Nanobody replacements against a SiaC family protein

The target was a SiaC family regulatory phosphoprotein domain-containing protein from Bacteroidota.

Target sequence: MEDLFVQGTDSLPNISFRISGELKITGRALPEDANAFFRPLLDWLRDFSADEINIEFNLDYFNTSVSKQLLDMFKIIEGNPANKVINIKWMYEDGDDEMLESGEIYSEMLKRFHFTFHKYAEIIE

Starting nanobody: QVQLVESGGGLVQAGGSLRLSCAASRRTDDIVITAWFRQAPGKEREFVAKIRWVRGRTTYGDSVKGRFTISRDNAEYLVYLQMDSLKPEDTAVYYCAAAVLPSSRDYEEDFDYWGQGTQVTVSS

A model of the two together, with the target as the first chain:
């Protein structure tokens, strides 16, 4: 299996899933069809495993359809016993309490994940 | 299936207070956000307030901030909306809503369960 890269747009996130266990999802997630956008990512993750997984999560916006896909994505990773250590760096813009609290909600659902929360400076227009 | 039931609506004079309650038909760990929306005649549903069950954090719509307080009773799985300093503009049907996953927005379509609504009428 190979690394999975998806180039993002103004409304679609950048994806960098490496077979090493370094997984990144960054940008903004507003796909017209969340199921279609996430399907190849979920399929890749079903075939993937690593002793240590390090996720960088940095979305500044996502809707409920993406929220459901993200939970499915995280559950695939969590449910594979070959994945021994699962770390996630949940990034949020300073002052974005909604994004911070979204990460806290996922943290309660995903007991095998080690969440760390990382604030970054507000992006000015 | 979760059903939400609102209570506490009624007629009140401007400047008065009411407390609304939202009860779930069964205990569920699935709900992560409970919110209040309202709809005045001829208007779209408007976000009023929400509370997040994990840490109890609250968010308010601009038109009610400082006058309304959302709170919860963990033991009874109840959510309250205390409405103070009521104005005629607060007249609406108030709906309880709940979501099972987070979202970056507070739109009607981002909530999974809805109550039937309770009428609040504020006379001048």

All structures and binding effects here were computed rather than measured, and may be mistaken.

The first candidate changed Ser103 to Met in the binder's CDR3, and computed binding went down. The serine had only grazed target Phe62, Asn63, Thr64, Glu98 and Ser102. With methionine, the complex could not be modelled reliably, so no new contacts were available to explain the loss. The starting design remained the current lead.

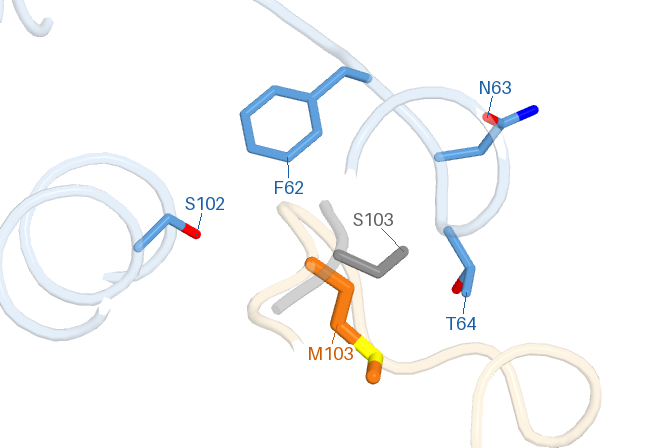
Binder Ser103 to Met, with the old side chain in gray, the new one in orange, and target Phe62, Asn63, Thr64 and Ser102 in blue. These views use one predicted model apiece and draw its polar contacts as dashes; the text counts only contacts that most of the models share.

Arg57 to Lys in CDR2 was combined with Leu101 to Trp in CDR3, and predicted affinity was far lower. Binder Arg57 had formed salt bridges with target Glu101 and Glu104, while binder Leu101 had rested against target Ser67, Lys68, Leu71 and Met109. No dependable binding arrangement emerged for the pair. The bulky indole, the loss of the guanidinium group, or both may have been responsible.

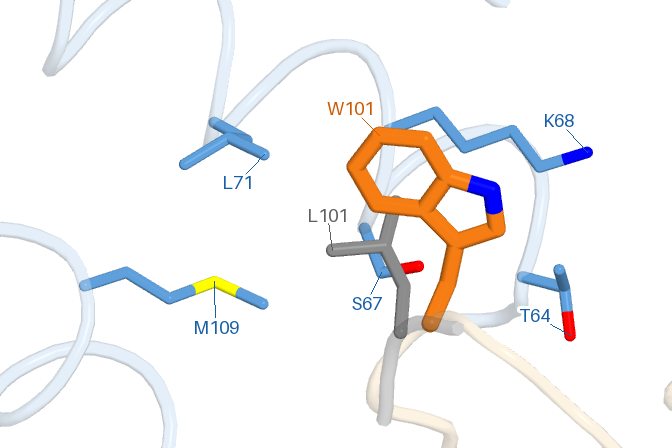
Binder Leu101 to Trp, with target Thr64, Ser67, Lys68, Leu71 and Met109.

With Arg52 to Ala in CDR2 and Asp106 to Gly in CDR3, the modelled interaction got stronger. Ala52 gave up the arginine's salt bridges to target Glu98 and Glu101 but still touched Glu101, which gained a salt bridge from binder Lys50. Gly106 made no lasting contact, but removed a carboxylate that had sat near target Glu98. Binder Ser103 gained contact with target Asn63 and a backbone hydrogen bond to target Ser102, while binder Leu101 lost target Met109. Relief of charge repulsion was a plausible cause, although neither replacement was tested alone. Both were carried forward.

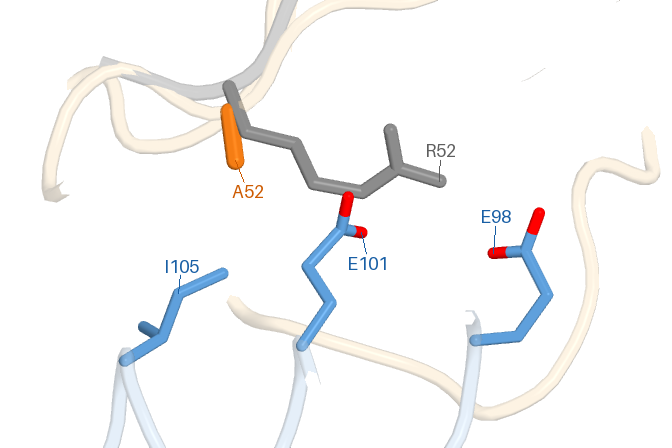
Binder Arg52 to Ala, with target Glu98, Glu101 and Ile105.

Thr59 to Asp in CDR2 was predicted to be neutral. A hydrogen bond to target Glu98 gave way to a negative charge beside that same glutamate, and binder Arg57 lost contact with target Asp97. These changes looked unfavorable, so the contacts did not explain the tolerance. The current lead kept Thr59.

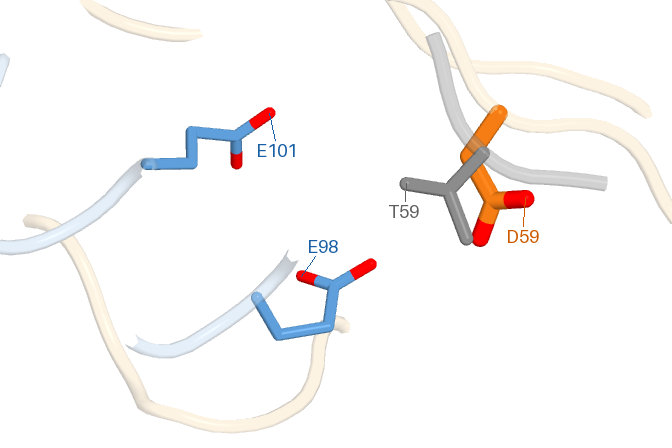
Binder Thr59 to Asp, beside target Glu98 and Glu101.

A candidate carrying Ser103 to Gly in CDR3 was superior by the score. Glycine kept the backbone hydrogen bond to target Ser102 and gave up the contact with Asn63. Binder Arg105 gained contact with target Glu98, while binder Ser104 lost its packing against target Tyr61 and its hydrogen bonds to the Phe62 backbone. Given those losses, the benefit may have come from a loop conformation that glycine adopts more easily. This candidate became the current lead.

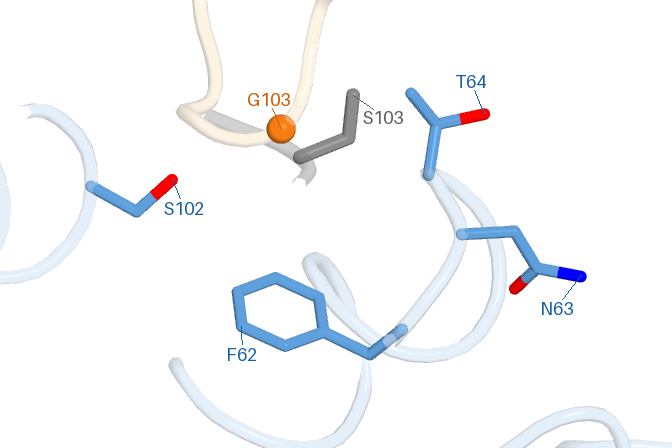
Binder Ser103 to Gly, with target Phe62, Asn63, Thr64 and Ser102.

When Arg57 to Lys was made alone in CDR2, computed binding went down. The arginine had lain along target Leu100 and Glu101 and formed a salt bridge with Glu104, whereas lysine touched only Asp97. Positive charge alone therefore seemed insufficient, and arginine's longer reach and broad guanidinium group probably suited this acidic helix better. Arg57 stayed.

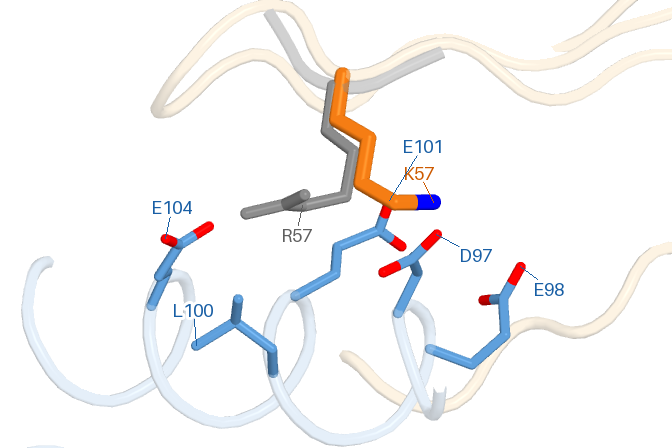
Binder Arg57 to Lys, with target Asp97, Glu98, Leu100, Glu101 and Glu104.

Val32 to Tyr in CDR1, together with Pro102 to Ile in CDR3, was predicted to be deleterious. Tyrosine kept the valine's contact with target Ile105 and also reached Glu108 and Met109. Proline had nestled against target Ser102, Ile105 and Tyr106, with a backbone hydrogen bond to Ser67, but isoleucine only brushed Phe62, Thr64 and Ser67. Neighboring contacts shifted too, with binder Gly103 hydrogen bonding to target Thr64 instead of Ser102. This suggested that proline helped seat the loop, though the two effects were not separated. Neither replacement was kept.

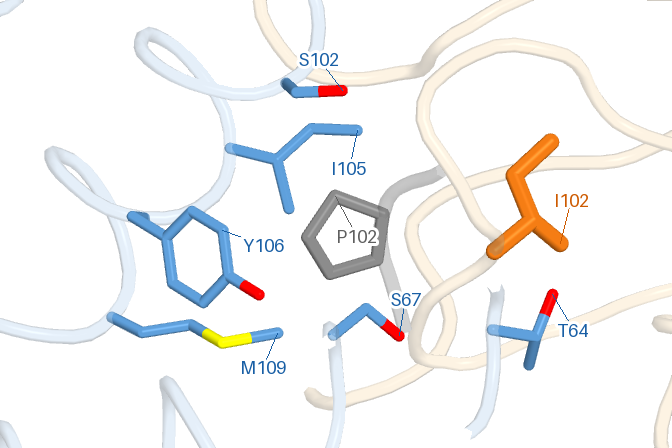
Binder Pro102 to Ile, with target Thr64, Ser67, Ser102, Ile105, Tyr106 and Met109.

Gly103 to Ala in CDR3 made the modelled interaction weaker. The backbone hydrogen bond to target Ser102 survived, and binder Ser104 recovered its contacts with target Tyr61 and Phe62. However, binder Thr59 and Arg105 lost their respective hydrogen bond and packing with target Glu98, and binder Asp110 no longer lay against target Thr64. Even a methyl group appeared to shift the loop, and the restored hydrogen bonds did not compensate.

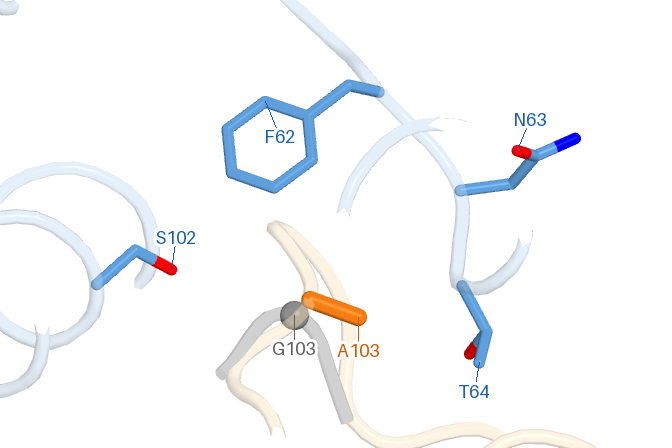
Binder Gly103 to Ala, with target Phe62, Asn63, Thr64 and Ser102.

For Gly103 to Asn, predicted affinity was also lower than for the current lead. The backbone still bonded to target Ser102, and binder Asp110 exchanged its packing against target Thr64 for a hydrogen bond. Such small changes did not account for the result, which was compatible with a conformational advantage for glycine.

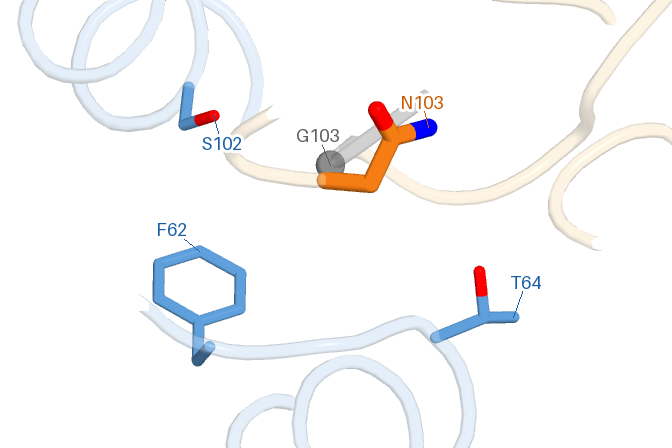
Binder Gly103 to Asn, near target Phe62, Thr64 and Ser102.

The replacement Leu101 to Glu in CDR3 was inferior by the score. Leucine had contacted target Lys68 and Leu71, and the glutamate retained only Lys68. Binder Asp112 gained a salt bridge to that lysine, but binder Gly103 lost its hydrogen bond to target Ser102. Hydrophobic contact with Leu71 probably mattered more here than placing an opposite charge near Lys68.

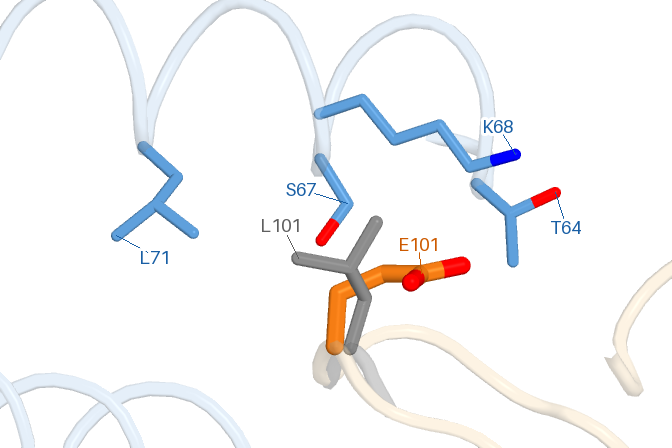
Binder Leu101 to Glu, with target Thr64, Ser67, Lys68 and Leu71.

Another candidate paired Val54 to Arg in CDR2 with Ser104 to His in CDR3, and computed binding went down. Valine had sat against target Glu104, Ile105 and Glu108. Arginine kept only Glu108 and brought its positive charge near target Lys111, while histidine, like the serine before it, hardly met the target. Binder Arg55 gained a salt bridge to target Glu108, and binder Thr59 lost its hydrogen bond to target Glu98. The contacts pointed toward position 54, but the pair could not establish that.

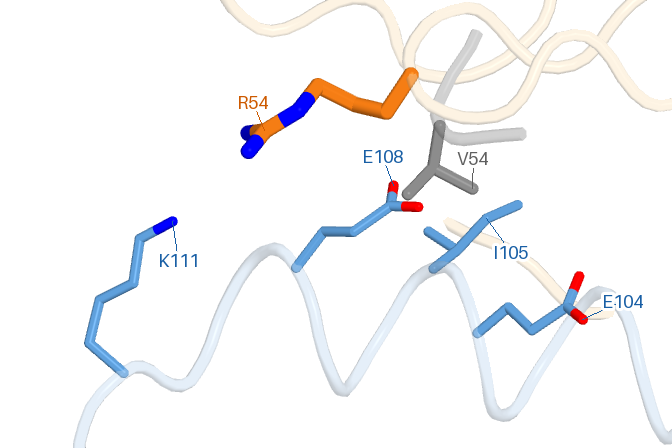
Binder Val54 to Arg, with target Glu104, Ile105, Glu108 and Lys111.

After Leu101 to Arg in CDR3, the modelled interaction got weaker. Arginine lay against target Ser67 and Lys68 but lacked the leucine's contact with Leu71. Side chains of either charge had now lost that contact and fared worse, supporting the inference that the site preferred an aliphatic residue. The current lead kept Leu101.

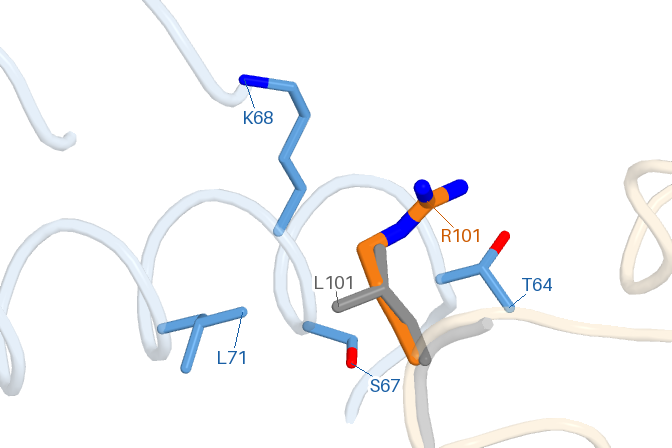
Binder Leu101 to Arg, with target Thr64, Ser67, Lys68 and Leu71.

Val54 to Lys in CDR2 lowered predicted affinity. Like arginine, lysine kept target Glu108, lost Glu104 and Ile105, and approached Lys111. The hydrogen bond from binder Thr59 to target Glu98 again disappeared. Despite the surrounding glutamates, a compact nonpolar side chain seemed to fit better than a long cationic one, and Val54 was retained.

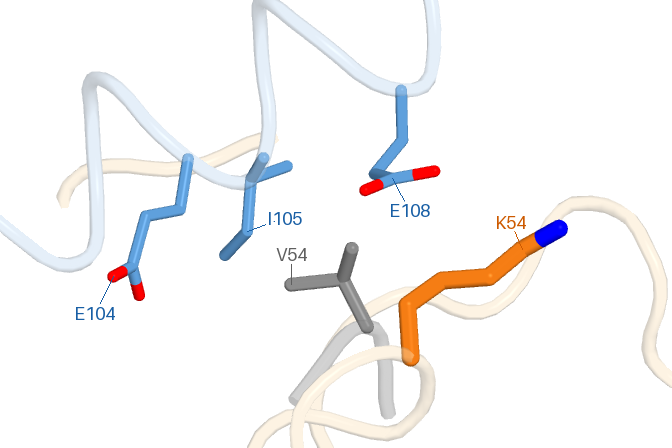
Binder Val54 to Lys, with target Glu104, Ile105 and Glu108.

Pro102 to Gly and Arg105 to Ile were made together in CDR3, and computed binding went down sharply. Proline had engaged target Ser67, Ser102, Ile105 and Tyr106, and arginine had leaned on target Tyr61 and Glu98. The candidate could not be placed on the target with confidence. Lost packing and a more flexible loop were plausible causes, but neither replacement could be singled out, and both were dropped.

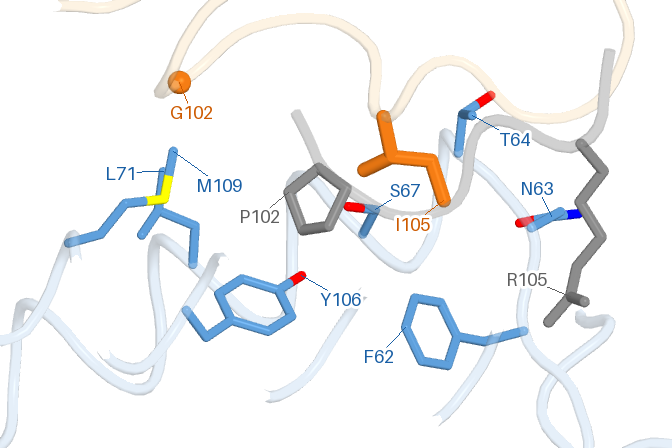
Binder Pro102 to Gly and Arg105 to Ile, overlaid on the earlier design's pose, with target residues including Phe62, Thr64, Ser67, Tyr106 and Met109.

Ser104 to Ala in CDR3 was predicted to be beneficial. In the current lead, the serine no longer bonded to target Phe62 and only skimmed Thr64 and Glu98. Alanine was similarly peripheral, adding a faint contact with target Glu101, so the contacts offered no clear explanation. Removing a hydroxyl that lacked a target partner may have reduced the cost of shedding water. The replacement was carried forward.

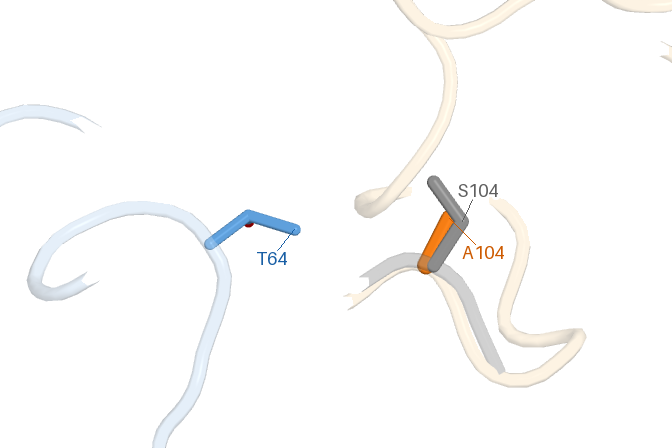
Binder Ser104 to Ala, near target Thr64.

Combining Arg55 to Asn in CDR2 with Gly103 to Gln in CDR3 left predicted affinity about the same. Asn55 hydrogen bonded to target Glu104, where arginine had packed. Gln103 reached target Phe62 and made a hydrogen bond to Ser102 in place of glycine's backbone bond. Binder Arg57 traded packing against target Leu100 and Glu101 for contact with Glu98 and salt bridges to Glu98 and Glu101, while binder Lys50 lost its bridge to target Glu101. A larger residue could thus be accommodated at position 103, at least in this pairing, though the two effects may have offset each other. The current lead was unchanged.

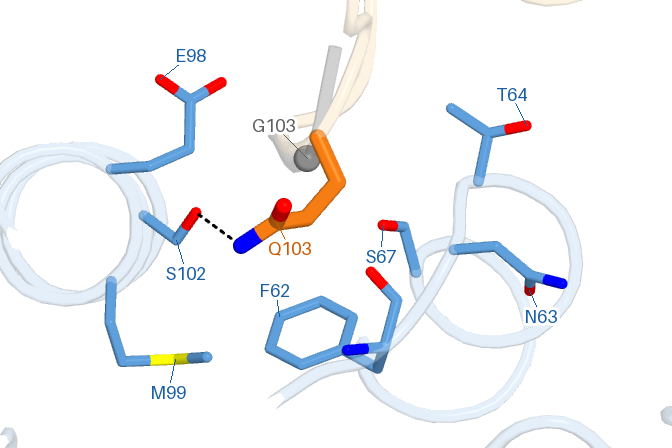
Binder Gly103 to Gln, with target residues including Phe62, Glu98, Met99 and Ser102.

The best design overall carried Arg52 to Ala, Ser103 to Gly, Ser104 to Ala and Asp106 to Gly. Its predicted affinity was far higher than that of the starting nanobody, and its interface was modelled with confidence.

Final nanobody: QVQLVESGGGLVQAGGSLRLSCAASRRTDDIVITAWFRQAPGKEREFVAKIAWVRGRTTYGDSVKGRFTISRDNAEYLVYLQMDSLKPEDTAVYYCAAAVLPGARGYEEDFDYWGQGTQVTVSS

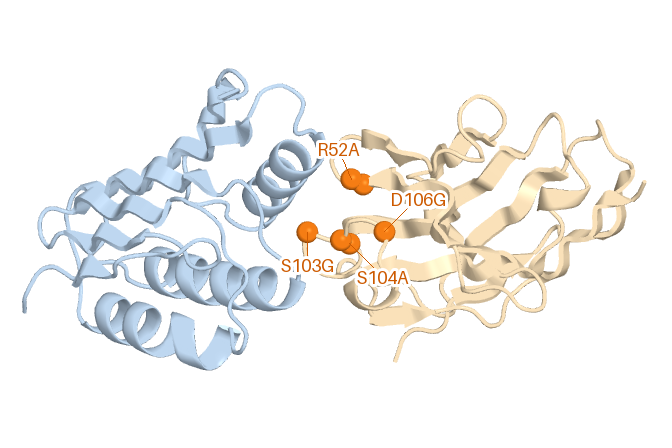
The whole final complex, with the target in pale blue, the binder in pale orange and the side chains that differ from the start as orange spheres.

The predictions favored a binder that combined nonpolar packing against the target's helices with well-placed positive charges. Binder Val32, Ile33, Val54 and Pro102 gathered around target Ile105. Pro102 also met target Tyr106 and Met109 and bonded through its backbone to Ser67, while binder Leu101 covered target Lys68 and Leu71. Along the acidic face, binder Lys50 paired with target Glu98 and Glu101, and binder position 57, where arginine was preferred to lysine, paired with target Glu104. Binder Arg55, Thr59, Arg105 and Asp110 supplied further contacts, although position 59 tolerated aspartate.

Small residues were favored around these contacts: glycine at binder position 103, alanine at 104, and Ala52 with Gly106 as a pair. The predictions disfavored charged residues at binder position 101, long basic ones at 54 near target Lys111, and methionine, alanine or asparagine at 103. They also argued for keeping Pro102 and avoiding tryptophan at 101, though that evidence came only from paired replacements.